# Side-chain changes in a nanobody against a DUF1508 protein

The target was a DUF1508 domain-containing protein from Betaproteobacteria: MSASFQLKKSVDGQFYFSLRAADGLSVLRSETYTTLASARNGIESVRKNAGTESRYAFEKSANGKSYFNLKAANGQIIGSSPLYADPNGAKQAADTVRHHAATAPVHDA

The starting binder was a 115-residue nanobody: QLQLVESGGGLVQAGGSMRLSCAASRNIIDYEMGWHRQAPGKQRELVAKIRGDRTNYADSVKGRFTISRDNTKNTVYLQMNSLKVEDTAVYYCAAIDLETWDYYWGQGTQVTVSS

The two are predicted to dock like this:
Amino acid sequence: MSASFQLKKSVDGQFYFSLRAADGLSVLRSETYTTLASARNGIESVRKNAGTESRYAFEKSANGKSYFNLKAANGQIIGSSPLYADPNGAKQAADTVRHHAATAPVHDA
Amino acid sequence: QLQLVESGGGLVQAGGSMRLSCAASRNIIDYEMGWHRQAPGKQRELVAKIRGDRTNYADSVKGRFTISRDNTKNTVYLQMNSLKVEDTAVYYCAAIDLETWDYYWGQGTQVTVSS
Repeated sequence: MSASFQLKKSVDGQFYFSLRAADGLSVLRSETYTTLASARNGIESVRKNAGTESRYAFEKSANGKSYFNLKAANGQIIGSSPLYADPNGAKQAADTVRHHAATAPVHDA
Repeated sequence: QLQLVESGGGLVQAGGSMRLSCAASRNIIDYEMGWHRQAPGKQRELVAKIRGDRTNYADSVKGRFTISRDNTKNTVYLQMNSLKVEDTAVYYCAAIDLETWDYYWGQGTQVTVSS
């Protein structure tokens, strides 16, 4: 199983995507978009930015868990990782995005 | 399993104020919390959400509504000021688990704004 984007529709009729790693676990989830086209553009933004180290902002939650935000050049967050209890989880998720997002296929829900 | 219970809805005159509460069955610190609404015959829409210290509002309520949370009480609030008839809807509390991305919904509370 290879890494892939999953394009989904939320219960309020908006669209979003996640990047699923080869092990089936999601490592990145987008904000919601009002149109499918905008969500697809968000996927392309992830592909363009995934290789750039400065676009990853590693953060701590209020409960001390680790995650990252992936940002576009203008500082907008284009996706966030899950919270991880182990900070190595966030780093591994970022490595997955960095290495695989550019070529991952898109699967429509 | 996270459970969410809304309260505080009812009838209010246009121009009035109302505060909704959402009590969670456990700690909500690692959740994105939100309020959505659904008017009769319309699609459910996001009203406001809060994740950590960041808030986001629908354009139609910006400047009039305020989302807040009290993590010690596991409660999320929606303060609604300058209410309009078009704010009439069932308001739902929602939560996204930031570790699993599971969604949870409350049962809803009716807000009716009369002219």

Every structure and outcome here came from computer prediction, not measurement, and real binding may differ. Residues are numbered sequentially along each chain, not by an antibody scheme.

The site spanned strands and loops of the target. The binder's first recognition loop, CDR1, lay near target Ser61, Ala62, Asn63 and Lys65, and CDR2 reached target Glu31. CDR3 covered target Ser26, Leu28, Arg29 and Ser81 through Leu83, while the framework met target Val11 and Asp12. Each variant was built on the best design so far, called the parent sequence.

## R54Y

Binder Arg54, in CDR2, only grazed target Ile77. With tyrosine there, the complex was predicted to be far less stable. The variant had no reliable docked structure, and so faint an original contact does not explain the loss.

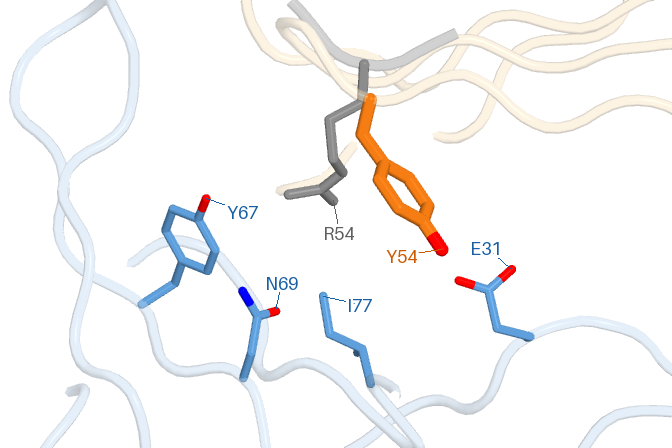
R54Y, with the old side chain in gray, the new one in orange and target Glu31, Tyr67, Asn69 and Ile77 in blue. Only one of the repeated predictions is pictured each time, with dashes for its possible hydrogen bonds; the text goes by what most predictions agree on, which may be fewer bonds.

## W101M and Y103F

In CDR3, binder Trp101 rested against target Ser26, Leu28, Arg29, Ser81 and Pro82, while binder Tyr103 brushed target Arg29. Bearing W101M and Y103F, the binder was predicted to bind much less strongly, and its placement became uncertain. Flexible methionine may be a poor substitute for a flat ring, though the two changes cannot be separated.

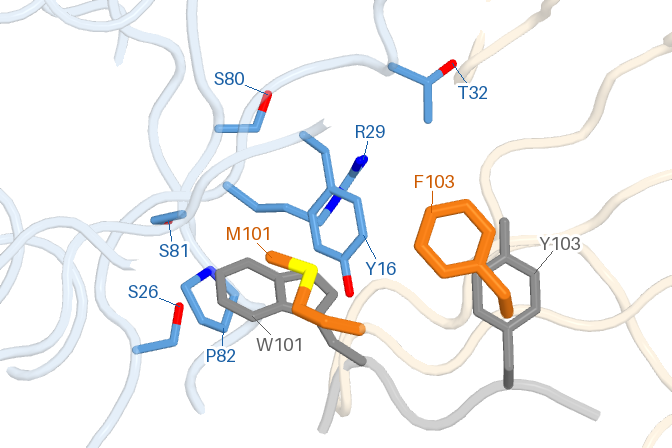
W101M and Y103F among target residues including Tyr16, Ser26, Arg29, Ser81 and Pro82.

## T100Y

Binder Thr100, in CDR3, had no lasting contact with the target. The T100Y variant was modelled as binding far more weakly than the parent sequence, with no dependable pose. The contacts offer no explanation, though a bulky ring might disturb the shape of the loop.

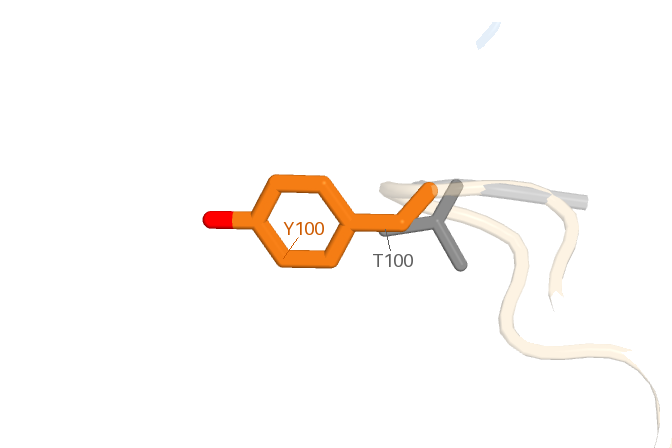
T100Y, with no target residue near enough to be drawn.

## K49F

Binder Lys49, in CDR2, formed a salt bridge with target Glu31. The prediction for K49F was a large setback. No convincing complex emerged. Phenylalanine has no charge to offer a carboxylate, so losing the ion pair is a likely cause.

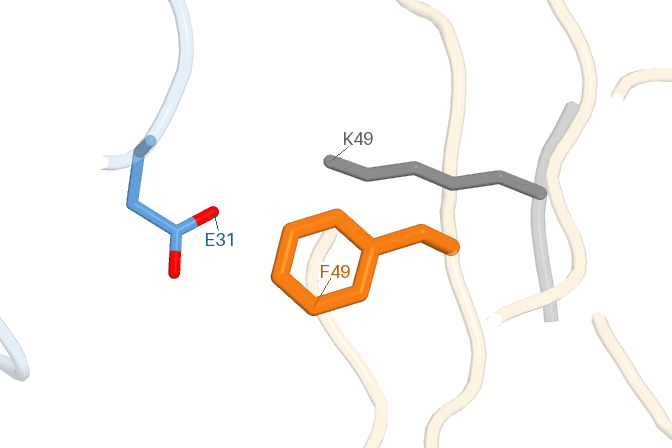
K49F beside target Glu31.

## Y103R

Binder Tyr103, at the edge of target Arg29, was changed to arginine. The variant's computed affinity stayed about level with the parent sequence, and the change was not kept. The new side chain put a positive charge close to that of target Arg29. Perhaps this peripheral position had enough exposure to water to soften the repulsion.

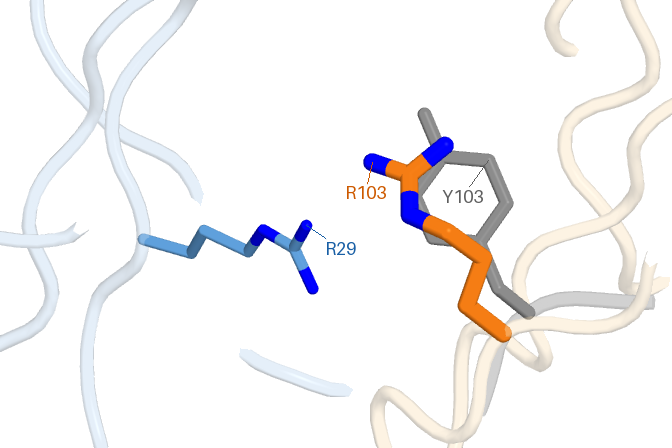
Y103R beside target Arg29.

## D30H and K49L

Binder Asp30, in CDR1, hydrogen-bonded to target Ser61 and Asn63, lay against target Leu83 and formed a salt bridge with target Lys65. Binder Lys49 paired with target Glu31. Relative to the parent sequence, D30H with K49L sharply lowered predicted affinity. The binder could not be placed reliably, plausibly because both positions had lost the charges that matched their partners.

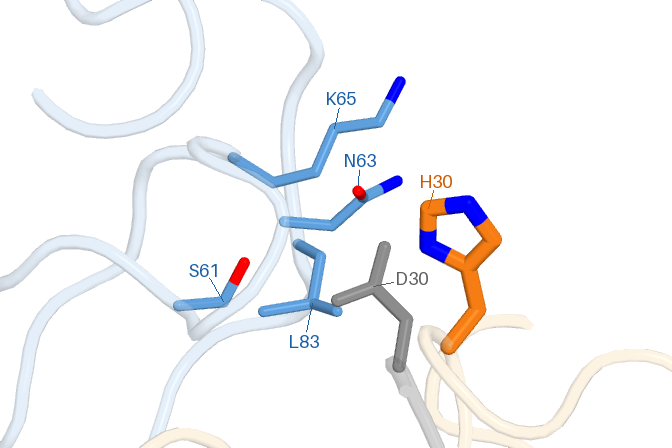
D30H with target Ser61, Asn63, Lys65 and Leu83.

## D30E

This change lengthened binder Asp30, the partner of target Ser61, Asn63 and Lys65, by one carbon. With glutamate, the complex was expected to be less stable, and its geometry was uncertain. The charge was preserved, which suggests that reach mattered too: the shorter aspartate probably held its carboxylate where those polar groups could meet it.

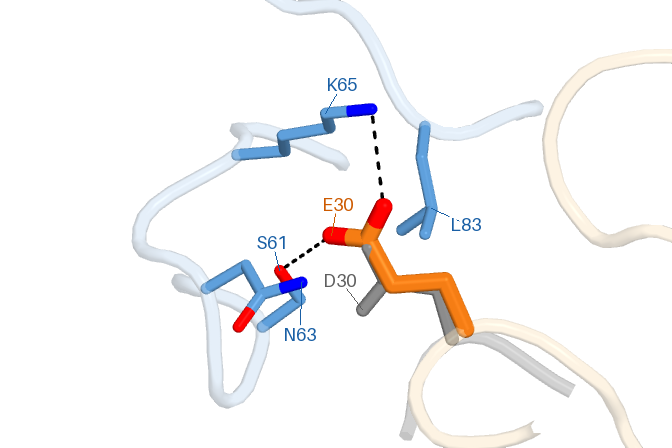
D30E with target Ser61, Asn63, Lys65 and Leu83.

## W101F

Binder Trp101 spread its double ring across target Ser26, Leu28, Arg29, Ser81 and Pro82. Carrying phenylalanine instead, the binder was predicted to bind more strongly, and this variant became the parent sequence.

Phe101 kept those partners except Leu28. Elsewhere, binder Asp30 gained packing against target Lys65, and binder Tyr103 against target Tyr16. A smaller ring may have preserved the flat packing surface while letting the rest of the binder settle closer.

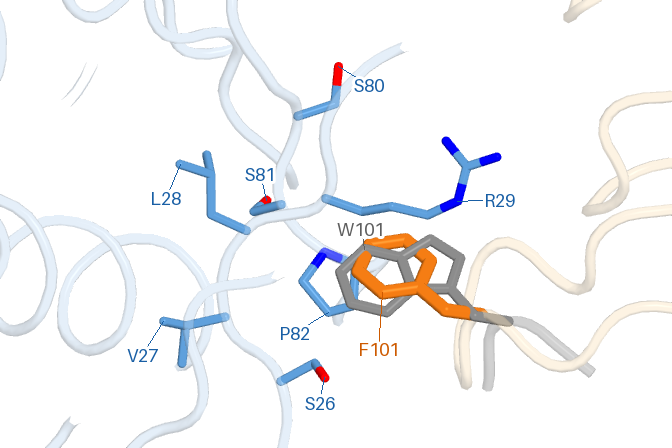
W101F among target residues including Ser26, Leu28, Arg29, Ser81 and Pro82.

## D30S and E99R

Binder Asp30 in CDR1 and Glu99 in CDR3 both formed salt bridges with target Lys65 and touched target Leu83. The variant with D30S and E99R was computed to bind far less strongly than the parent sequence. It had no trustworthy pose. Removing both acids and adding a positive charge probably made the surroundings unfavorable for the target's lysine.

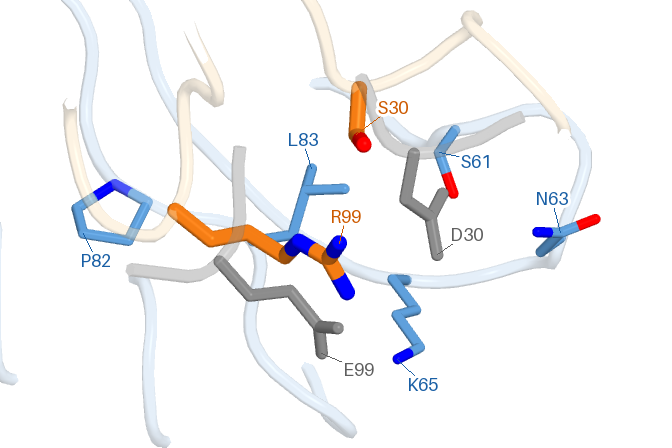
D30S and E99R with target Ser61, Asn63, Lys65, Pro82 and Leu83.

## I29Y

Binder Ile29, in CDR1, leaned on the target loop at Ala62 and Asn63. I29Y amounted to a predicted setback. Tyrosine touched the same residues, and binder Asp30 gained packing on target Asn63, but binder Tyr103 lost its contact with target Tyr16. The larger ring may have shifted the binder without finding a new partner of its own.

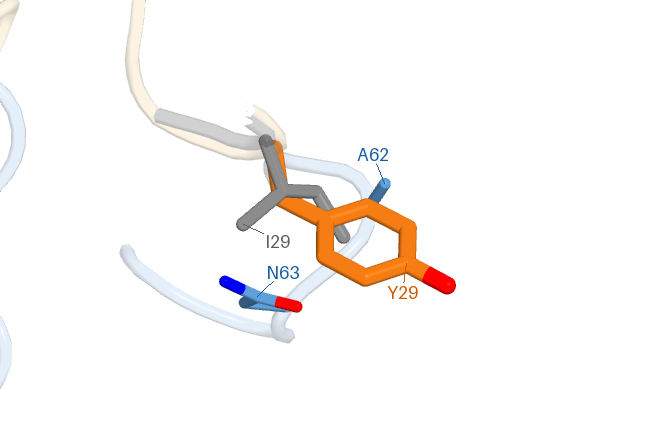
I29Y beside target Ala62 and Asn63.

## D30M

In the parent sequence, binder Asp30 hydrogen-bonded to target Asn63, paired with target Lys65 and touched target Leu83. With methionine there, expected affinity sank far below the parent's, and no clear binding arrangement remained. Methionine can pack against leucine, but it likely could not replace the carboxylate's polar interactions.

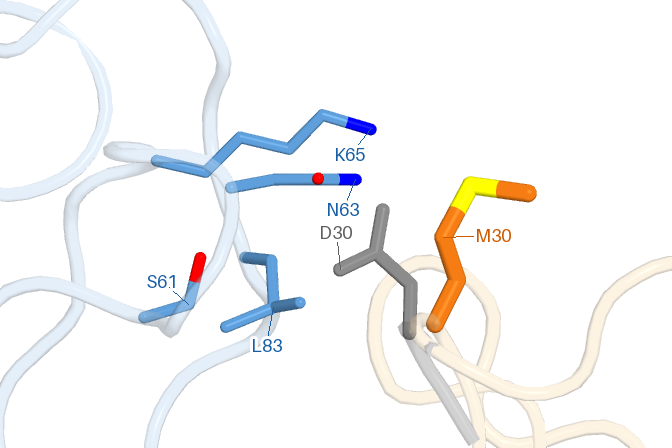
D30M laid onto the earlier design's pose, with target Ser61, Asn63, Lys65 and Leu83.

## E99D

Binder Glu99 lay along target Lys65 and Leu83 and formed a salt bridge with the lysine. Compared with the parent sequence, E99D greatly lowered modelled affinity and left the docking unresolved. Aspartate was probably too short to provide the same packing and charge pairing. Swapping one acid for the other had now been unfavorable in both directions, at binder positions 30 and 99.

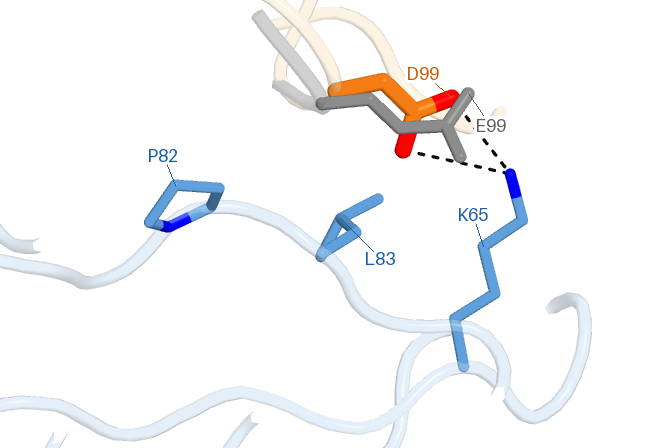
E99D with target Lys65, Pro82 and Leu83.

## L98I and F101V

Binder Leu98, in CDR3, packed against target Leu83, and their backbones shared a hydrogen bond. Binder Phe101 covered target Ser26, Arg29, Ser81 and Pro82. Given L98I and F101V, the complex was predicted to be much less stable, with no well-defined pose. Both new side chains branch next to the backbone, which could strain the loop, and valine covers less surface than a ring. Either change could have been responsible.

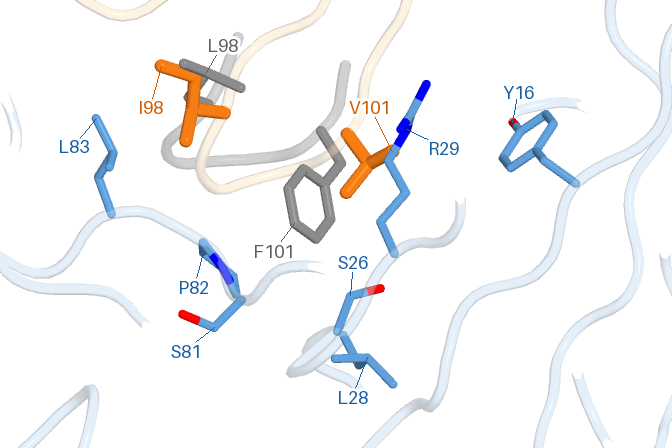
L98I and F101V laid onto the earlier design's pose, with target residues including Ser26, Arg29, Pro82 and Leu83.

## G52D and N56T

Neither Gly52 nor Asn56, in the binder's CDR2, touched the target consistently. With G52D and N56T, the binder was expected to bind more strongly, and both changes entered the parent sequence.

Binder Asp52 rested on target Ala62 and hydrogen-bonded to its backbone. Binder Thr56 made no steady contact, and binder Tyr103 lost its packing on target Tyr16. The new hydrogen bond is a plausible source of the gain, but neither change was tested alone.

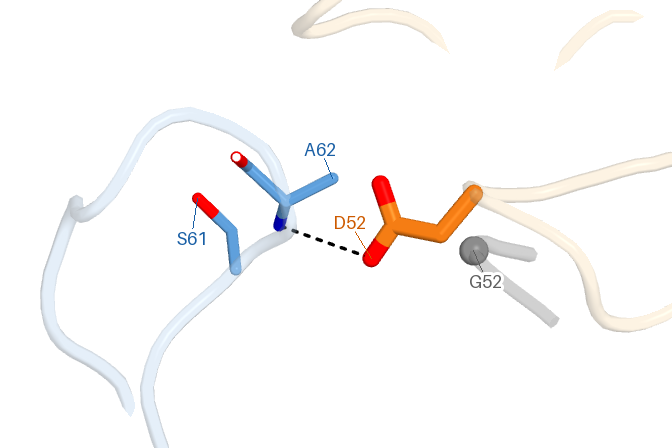
G52D beside target Ser61 and Ala62.

## R51I and R54Y

In CDR2, binder Arg51 lightly touched target Tyr67 and Leu83, and binder Arg54 now skimmed target Glu31. The variant with R51I and R54Y was predicted to bind far more weakly than the parent sequence. No reliable complex was obtained. R54Y had already been costly alone, so the effect of R51I is unknown. Losing positive charge near target Glu31 may have contributed.

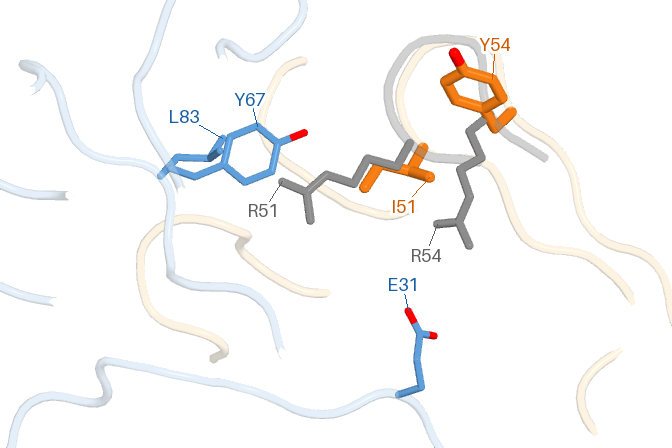
R51I and R54Y with target Glu31, Tyr67 and Leu83.

## D52Y

Binder Asp52 held the backbone of target Ala62 through a hydrogen bond. The computed result for D52Y was a major setback, with the binder's position left in doubt. Since earlier designs had managed with glycine here, the lost bond was probably only part of the reason. Tyrosine may also have crowded the target loop.

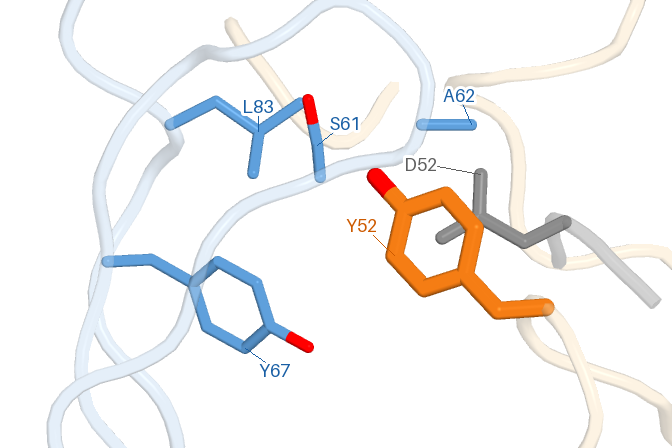
D52Y with target Ser61, Ala62, Tyr67 and Leu83.

## K49N and F101D

Binder Lys49 paired with target Glu31, and binder Phe101 sat on the patch around target Arg29 and Pro82. With K49N and F101D, predicted affinity fell far below that of the parent sequence. The variant found no dependable pose. Giving up a salt bridge could account for this, as could replacing a packed ring with a charge that is costly to bury.

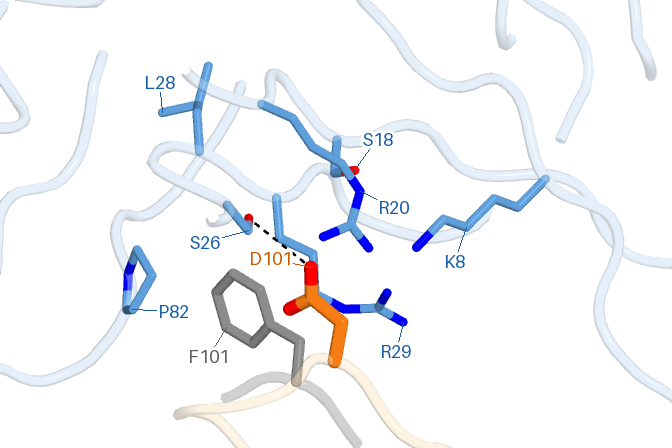
F101D among target residues including Arg20, Ser26, Leu28, Arg29 and Pro82.

## I96L

Binder Ile96, in CDR3, made only glancing contact with target Arg29. Against the parent sequence, I96L raised predicted affinity, and the change was kept. Leu96 packed against target Arg29, although binder Tyr103 lost a hydrogen bond to that residue. Leucine branches one carbon farther from the backbone, which may have put its bulk within better reach of the arginine.

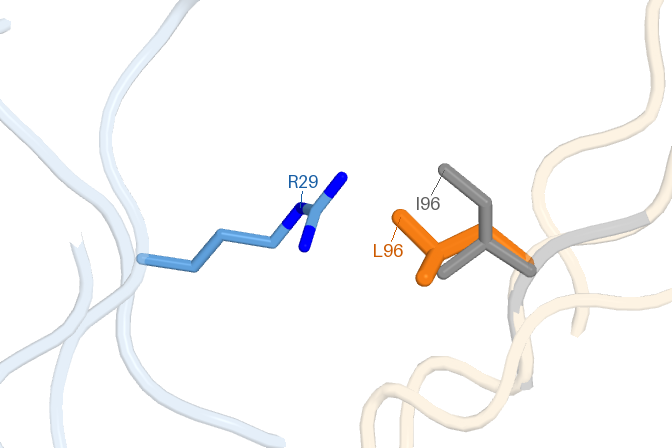
I96L beside target Arg29.

## The resulting design

The best design carried G52D, N56T, I96L and W101F: QLQLVESGGGLVQAGGSMRLSCAASRNIIDYEMGWHRQAPGKQRELVAKIRDDRTTYADSVKGRFTISRDNTKNTVYLQMNSLKVEDTAVYYCAALDLETFDYYWGQGTQVTVSS

It was predicted to bind far better than the starting nanobody, with a confidently modelled interface.

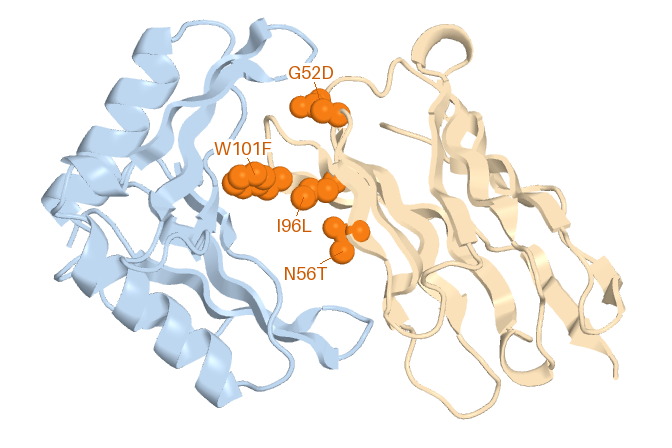
The whole final complex, with the target in pale blue, the binder in pale orange and side chains that differ from the start as orange spheres.

## What this target wants from a binder

The predictions favored acids of specific lengths around target Lys65: aspartate at binder position 30, which also hydrogen-bonded to target Asn63, and glutamate at 99. Beside them, binder Leu98 met target Leu83 through both backbone and side chain. Around target Arg29, they favored phenylalanine over tryptophan at binder position 101, and leucine over isoleucine at 96.

At the target's Ala62–Asn63 loop, the preferred binder had Ile29 and Asp52, the latter introduced together with Thr56. Binder Arg51 rested on target Tyr67, and framework Arg44 and Trp105 met the target's Val11–Asp12 loop. The predictions also favored keeping binder Lys49, Arg54 and Thr100, even though none was a main contact in the final model.

They argued against tyrosine at binder positions 29, 52, 54 and 100, against removing the acids facing target Lys65, and against treating aspartate and glutamate as interchangeable there.